# A nanobody against a bacterial response regulator

The surface covered by this nanobody spans a helix with both hydrophobic and charged side chains, a neighboring strand and adjoining loops. It belongs to a response regulator from Pseudomonadota, possibly a single domain of that protein.

Target sequence: MNATSSPRQDRIVVVDDDARIRDLLRRYLTQEGFDVLLAEDAKALARLQTRETIDLIVLDLMLPGKDGLSICR

Starting nanobody: QVQLVESGGGLVRTGGSLRLSCAASGSIFRLNIWKWYRQAPGLQREWIATILGNDEGMYASSVEGRFTGSRENEETVYLYLNNLEPEDTAVYYCEVYDIIRNQSYWGQGTQVTVSS

Co-folded model of the target and the binder:
């Protein structure tokens, strides 16, 4: 992250296969001051990771059994 | 460490209303996602609402139009349950996902019982 003398928004990737969720989170996170990228699946995420500096990844929050919440159980 | 406490459950007649609350103890980053779930006896836990800090929310079709979530502040959310039916009887759980820490916290649940 190269934010030494010029402001740069932190970059978040939202990964979710539901377009409504991606759009909802994009609006919210953009309002909170983040640069937001979208990915519909892990393959799209992997492509972004090879091309972009990503500060944070938000995973499949609505999918049963496979979101970060399922892992915490 | 964050702990969530749900409250506001109870016994209510069909057609009645309740306000559930979920309060976090401890620090949560401002960037978070609140969700409500419920689990009726013998059924799987069901997602019912997602509430964001920009007053946007998303609801399951089974409760849309009857339930409304709102964020009171960065540590507290409400779920207004209106026009309750016996089928809404369940333990209601809240969850907060801290985006920065990539960590979810869960409450122990609050019982809602709707009598006919």
């Amino acid at each position: 992250m190269n934010a030494t003398s010029s402001p740069r928004q932190d970059r978040i990737v939202v990964v979710d296969d539901d377009a409504r969720i991606r759009d909802l989170l994009r609006r919210y996170l953009t309002q909170e001051g983040f640069d937001v990228l979208l990915a519909e699946d892990a393959k799209a995420l992997a492509r972004l990771q090879t091309r972009e500096t990503i500060d944070l990844i938000v995973l499949d929050l609505m999918l049963p059994g496979k979101d970060g919440l399922s892992i915490c159980r | 460490q964050v702990q969530l406490v749900e409250s506001g459950g109870g016994l209510v007649r069909t057609g009645g209303s309740l306000r559930l609350s979920c309060a976090a103890s401890g620090s949560i980053f401002r960037l978070n996602i609140w969700k409500w779930y419920r689990q009726a006896p013998g059924l799987q836990r069901e997602w019912i609402a997602t509430i964001l800090g920009n007053d946007e929310g998303m609801y399951a079709s089974s409760v849309e139009g009857r339930f409304t979530g709102s964020r009171e502040n960065e540590e507290t959310v409400y779920l207004y349950l209106n026009n309750l039916e016996p089928e809404d009887t369940a333990v209601y759980y809240c969850e907060v996902y801290d985006i920065i820490r990539n960590q979810s916290y869960w409450g122990q649940g609050t019982q809602v019982t709707v009598s006919s």

All structures are modeled, and every verdict on binding is a prediction drawn from them, not a measurement. Residues are numbered sequentially along each chain, without an antibody numbering scheme. Each round alters the working design, the best so far, and is compared with it.

## The binding loops over the helix and strand

What comes of giving the binder proline in place of Leu52, isoleucine in place of Glu56 and phenylalanine in place of Tyr97? The starting design has no reliable pose, so its contacts are unknown. The calculation is indifferent to the swap. The variant also fails to settle on the target, and the start remains the working design.

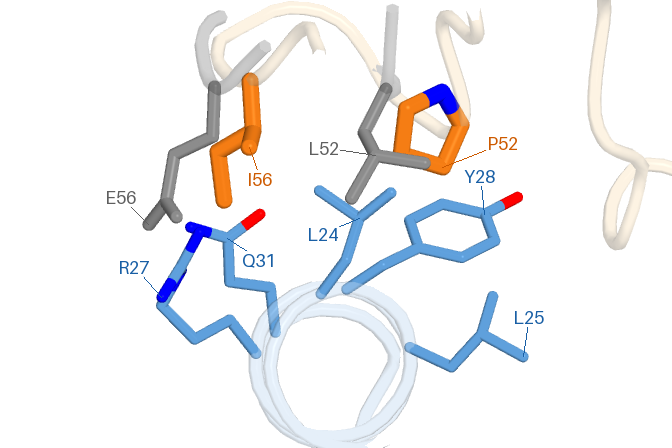
Proline at binder position 52 and isoleucine at 56 near target Leu24 and Tyr28, with old side chains gray, new ones orange and target residues blue. Here and below, any dashes link polar atoms that lie close in one sampled model; the text goes by what most predictions agree on, which may be fewer bonds.

How about methionine in place of Glu56 in CDR2 and glutamine in place of Asn102 in CDR3, both still without known contacts? The pair is favored by the calculation and carried forward. A pose emerges, with Met56 against the target's Arg27 and Tyr28, and Gln102 hydrogen-bonded to the target's backbone at Ile57. Either the hydrophobic packing or glutamine's longer reach could be responsible.

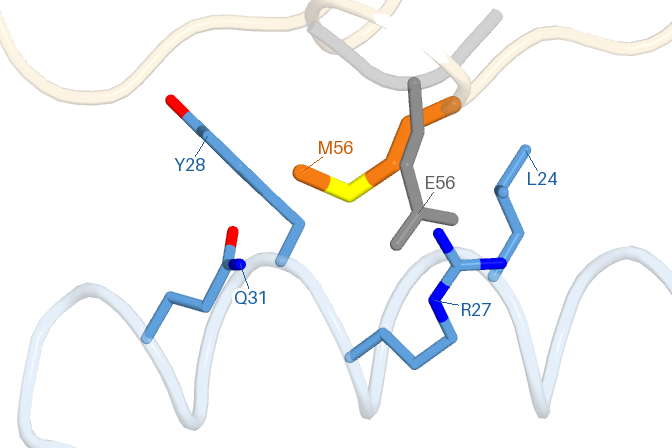
Methionine at binder position 56, with target Arg27 and Tyr28.

What happens with aspartate in place of Leu31 and tryptophan in place of Tyr97? The CDR1 leucine nestles among the target's Tyr28, Leu29, Glu32 and Phe34, while the tyrosine rests on target Leu61. This variant is disfavored and has no dependable pose. A negative charge in a largely oily patch beside a glutamate is a plausible cause, though tryptophan may contribute.

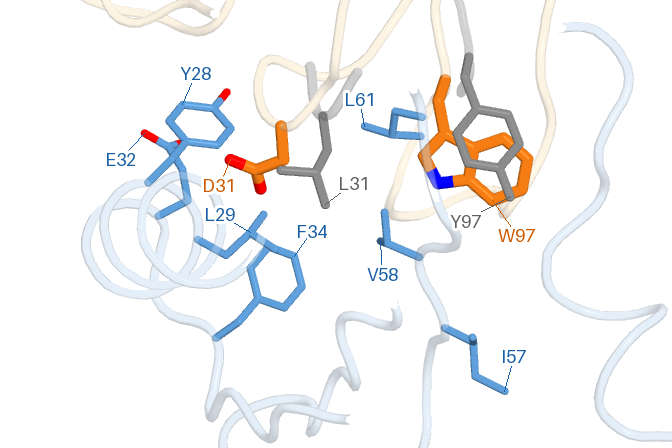
Aspartate at binder position 31 and tryptophan at 97, with target Tyr28, Glu32 and Leu61.

What about lysine in place of Arg30, phenylalanine in place of Leu31 and leucine in place of Ile99? Leu31 fills that same patch, Arg30 grazes target Tyr28, and Ile99 brushes target Tyr28, Leu29, Leu56 and Val58. The calculation disfavors the trio. The pose again becomes uncertain, perhaps because a ring fits poorly at 31, but no single change can be blamed.

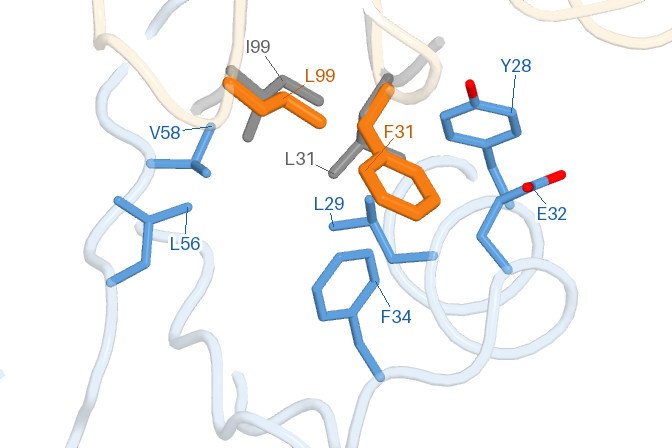
Phenylalanine at binder position 31 and leucine at 99, with target Tyr28, Phe34 and Val58.

## CDR1 and CDR2 along the helix

How does the binder fare with threonine in place of Arg30, isoleucine in place of Leu31 and methionine in place of Leu52? The first two sit by target Tyr28, and Leu52 lies on the helix at target Leu24, Leu25 and Tyr28. The prediction hardly moves, so the working design stands. Ile31 gives up target Leu29 and Met52 keeps leucine's partners, suggesting that similar hydrophobic side chains do similar work.

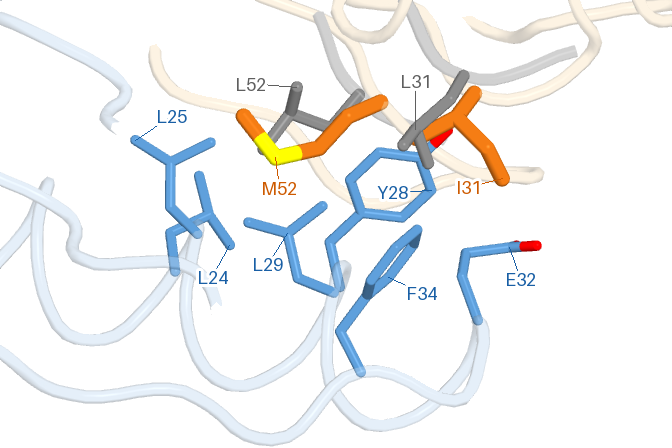
Isoleucine at binder position 31 and methionine at 52, with target Leu24, Leu25 and Tyr28.

What follows from tyrosine in place of Leu52, on that same helix face, and alanine in place of Gly57, which skims target Leu24? The calculation has no real preference, and neither is kept. Tyr52 retains the helix contacts in a shifted pose. Binder Asn54 gains a hydrogen bond to target Gln31 while binder Met58 leaves target Arg20, so gains and losses may cancel.

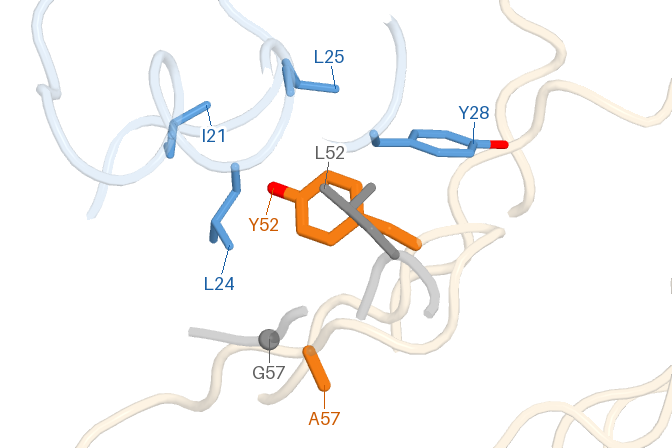
Tyrosine at binder position 52 and alanine at 57, with target Leu24, Leu25 and Tyr28.

And valine alone in place of Leu52, against target Leu24, Leu25 and Tyr28? Strongly favored by the calculation, it enters the working design. Valine no longer reaches Leu25, but the pose shifts, bringing binder Trp47 onto target Met62 and binder Gln102 onto target Leu56. Those contacts also appear in a neutral round, so they cannot be the whole explanation. The shorter side chain may let the binder seat more comfortably.

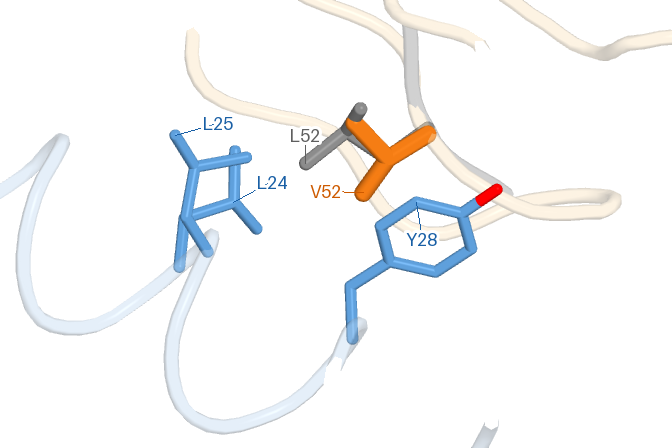
Valine at binder position 52, with target Leu24, Leu25 and Tyr28.

What is the effect of leucine in place of Val52, alanine in place of Met58 and leucine in place of Tyr97? The outgoing residues touch the target at Leu24 and Tyr28, at Arg20 and Ile21, and at Leu61, respectively. This combination is disfavored. The pose moves, Ala58 makes only glancing contact, and Leu97 meets target Leu69 instead. Giving up valine probably costs something, and trimming position 58 may too.

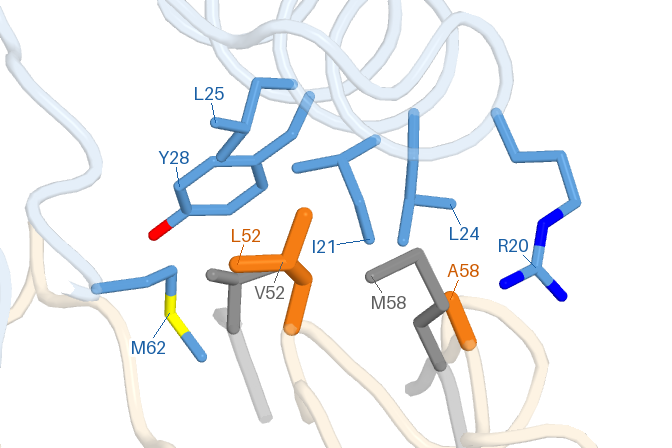
Leucine at binder position 52 and alanine at 58, with target Arg20, Ile21 and Leu24.

What if the binder takes methionine in place of Asn32 and tryptophan in place of Val52? Asn32 makes a backbone hydrogen bond to target Tyr28, which Val52 also touches. The calculation disfavors this heavily and finds no trustworthy pose. Tryptophan may crowd the helix, although tyrosine was tolerated here earlier and Met32 could be at fault.

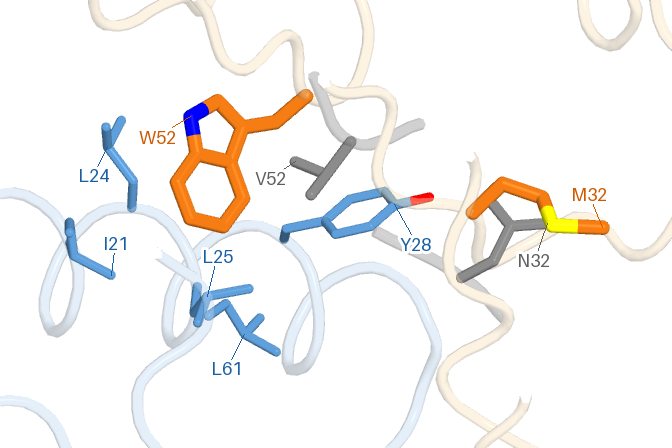
Methionine at binder position 32 and tryptophan at 52, with target Leu24 and Tyr28.

Where does leucine in place of Val52 lead when paired with serine in place of Gly53? Valine leans on target Leu24 and Tyr28, and glycine just reaches the latter. The pair is sharply disfavored. Leucine regains target Leu25, serine finds no lasting partner, and binder Arg30 loses a backbone hydrogen bond to target Tyr28. Undoing the valine change could account for much of the drop.

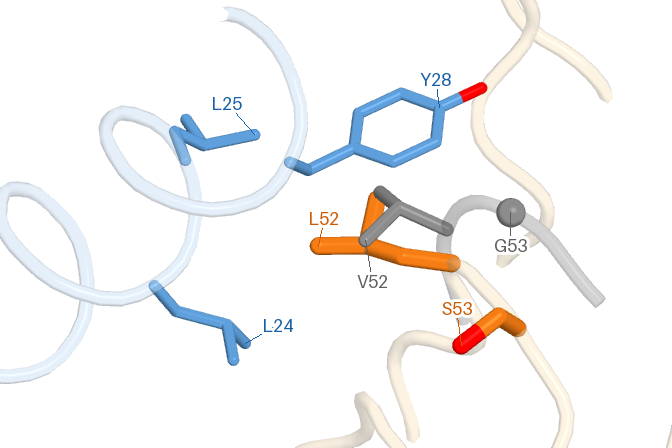
Leucine at binder position 52 and serine at 53, with target Leu24, Leu25 and Tyr28.

## The ends of the helix and the neighboring strand and loop

What do arginine in place of Lys35 and tryptophan in place of Tyr97 do? Both old residues lie against target Leu61, and the lysine also hydrogen-bonds to its backbone. Together they are disfavored by the calculation. Arginine keeps the bond and tryptophan adds target Val58, but binder Leu31 comes away from target Tyr28 and Leu29. Extra bulk here may disturb packing elsewhere.

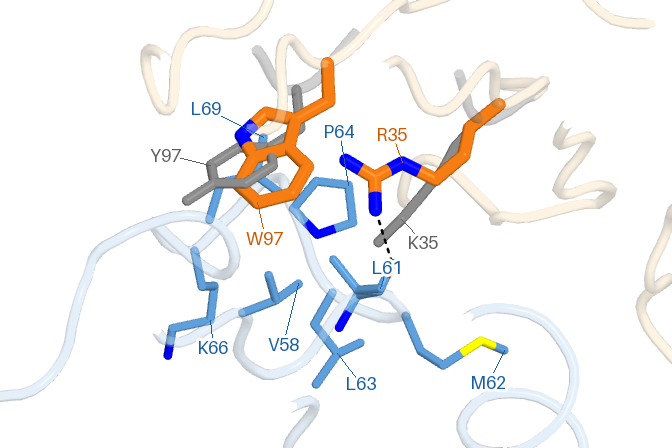
Arginine at binder position 35 and tryptophan at 97, with target Val58 and Leu61.

What about lysine alone in place of Arg30, which now has a backbone hydrogen bond to target Tyr28 and a salt bridge to target Glu32? The calculation rates the two about equally, and arginine stays. Lysine preserves the backbone bond without the bridge, so that charge pair seems to matter little.

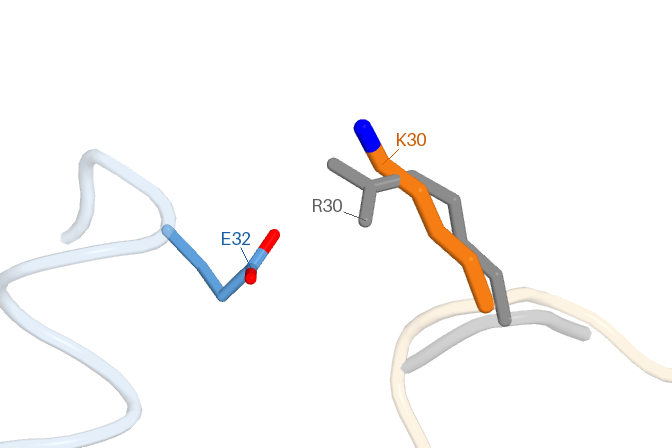
Lysine at binder position 30, with target Glu32.

How does aspartate do in place of Gly53, at the fringe of target Tyr28? It is disfavored. The pose shifts and aspartate hydrogen-bonds to target Gln31, but it also sits near target Glu32. Repulsion between the acids, or the loss of glycine's flexibility, likely outweighs the new bond.

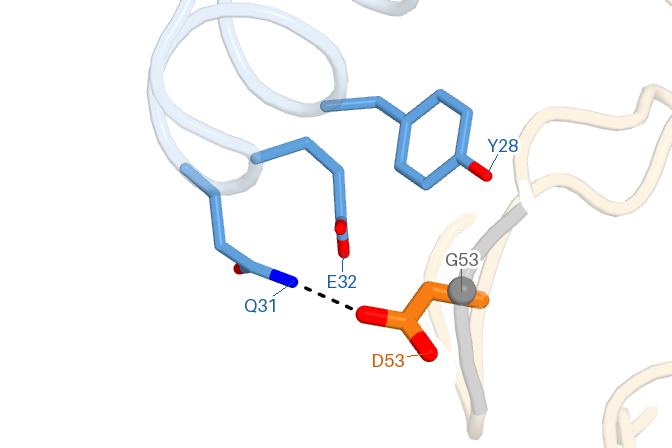
Aspartate at binder position 53, with target Gln31 and Glu32.

What results from tyrosine in place of Leu31, amid target Tyr28, Leu29, Glu32 and Phe34? The calculation disfavors it. Only Glu32 and Phe34 stay in touch with the new side chain, and the backbone bond from binder Arg30 to target Tyr28 disappears. As the phenylalanine round suggested, the patch seems too tight for a ring.

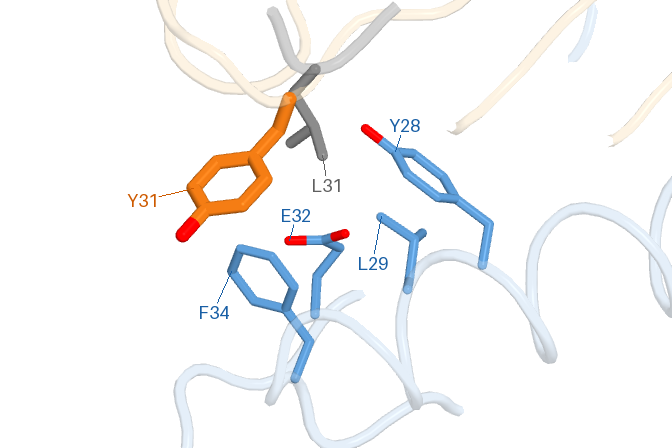
Tyrosine at binder position 31, with target Tyr28, Leu29, Glu32 and Phe34.

How is glutamate received in place of Met58, which lies against target Arg20 and Ile21? This change is favored and joins the working design. Glutamate keeps both contacts, reaches target Leu24 and forms a salt bridge with Arg20, to which binder Tyr59 adds a backbone hydrogen bond. It probably suits the spot because its carbon stem can pack while its tip pairs with the positive charge.

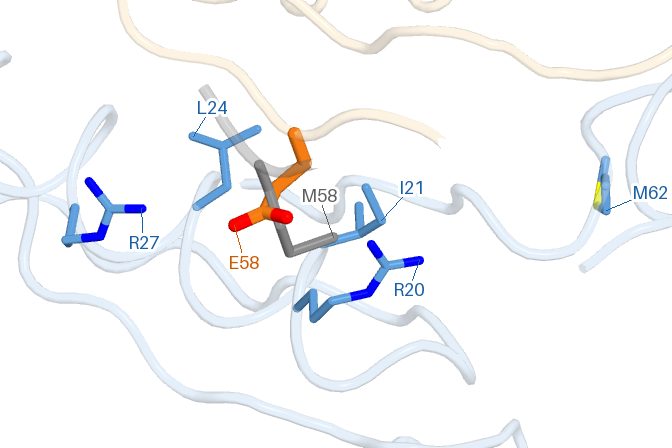
Glutamate at binder position 58, with target Arg20, Ile21 and Leu24.

What comes of valine in place of Leu31, phenylalanine in place of Tyr97 and arginine in place of Ile100? Leu31 occupies its patch by target Tyr28, while the other two now only brush the target's strand, at Val58 and Leu56 respectively. The calculation favors the set, and it is kept. Val31 lets go of target Leu29, Phe97 and binder Ile33 settle onto target Val58, and Arg100 has no steady partner. Closer packing on the strand may explain the gain, but the credit cannot be divided.

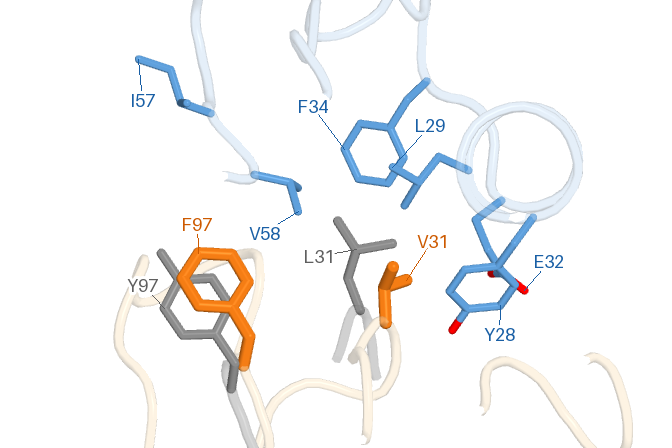
Valine at binder position 31 and phenylalanine at 97, with target Tyr28, Phe34 and Val58.

## The whole interface

This working design is the best overall, with a confidently modeled interface and predicted binding far better than the start's. It carries Val31, Val52, Met56, Glu58, Phe97, Arg100 and Gln102.

Final nanobody: QVQLVESGGGLVRTGGSLRLSCAASGSIFRVNIWKWYRQAPGLQREWIATIVGNDMGEYASSVEGRFTGSRENEETVYLYLNNLEPEDTAVYYCEVFDIRRQQSYWGQGTQVTVSS

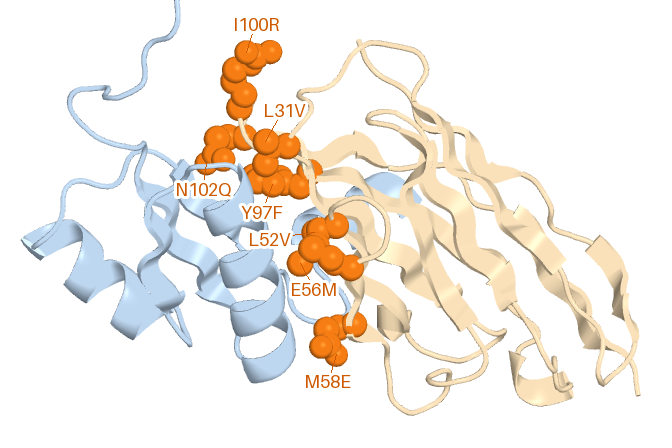
The final complex, with the target pale blue, the binder pale orange and side chains that differ from the start as orange spheres.

Against the helix around target Leu24 and Tyr28, the predictions favor compact hydrophobic side chains, most clearly valine at binder position 52. Position 31 accepts valine, leucine or isoleucine. At 58, they favor a glutamate that can pair with target Arg20. Methionine at 56 covers the helix, while phenylalanine at 97 and glutamine at 102 supply packing and a hydrogen bond on the strand, though these three succeed only alongside other changes.

The predictions argue against tyrosine at 31 and aspartate in place of Gly53, near target Glu32. With less certainty, because other changes came with them, they also discourage aspartate or phenylalanine at 31 and tryptophan at 52 or 97.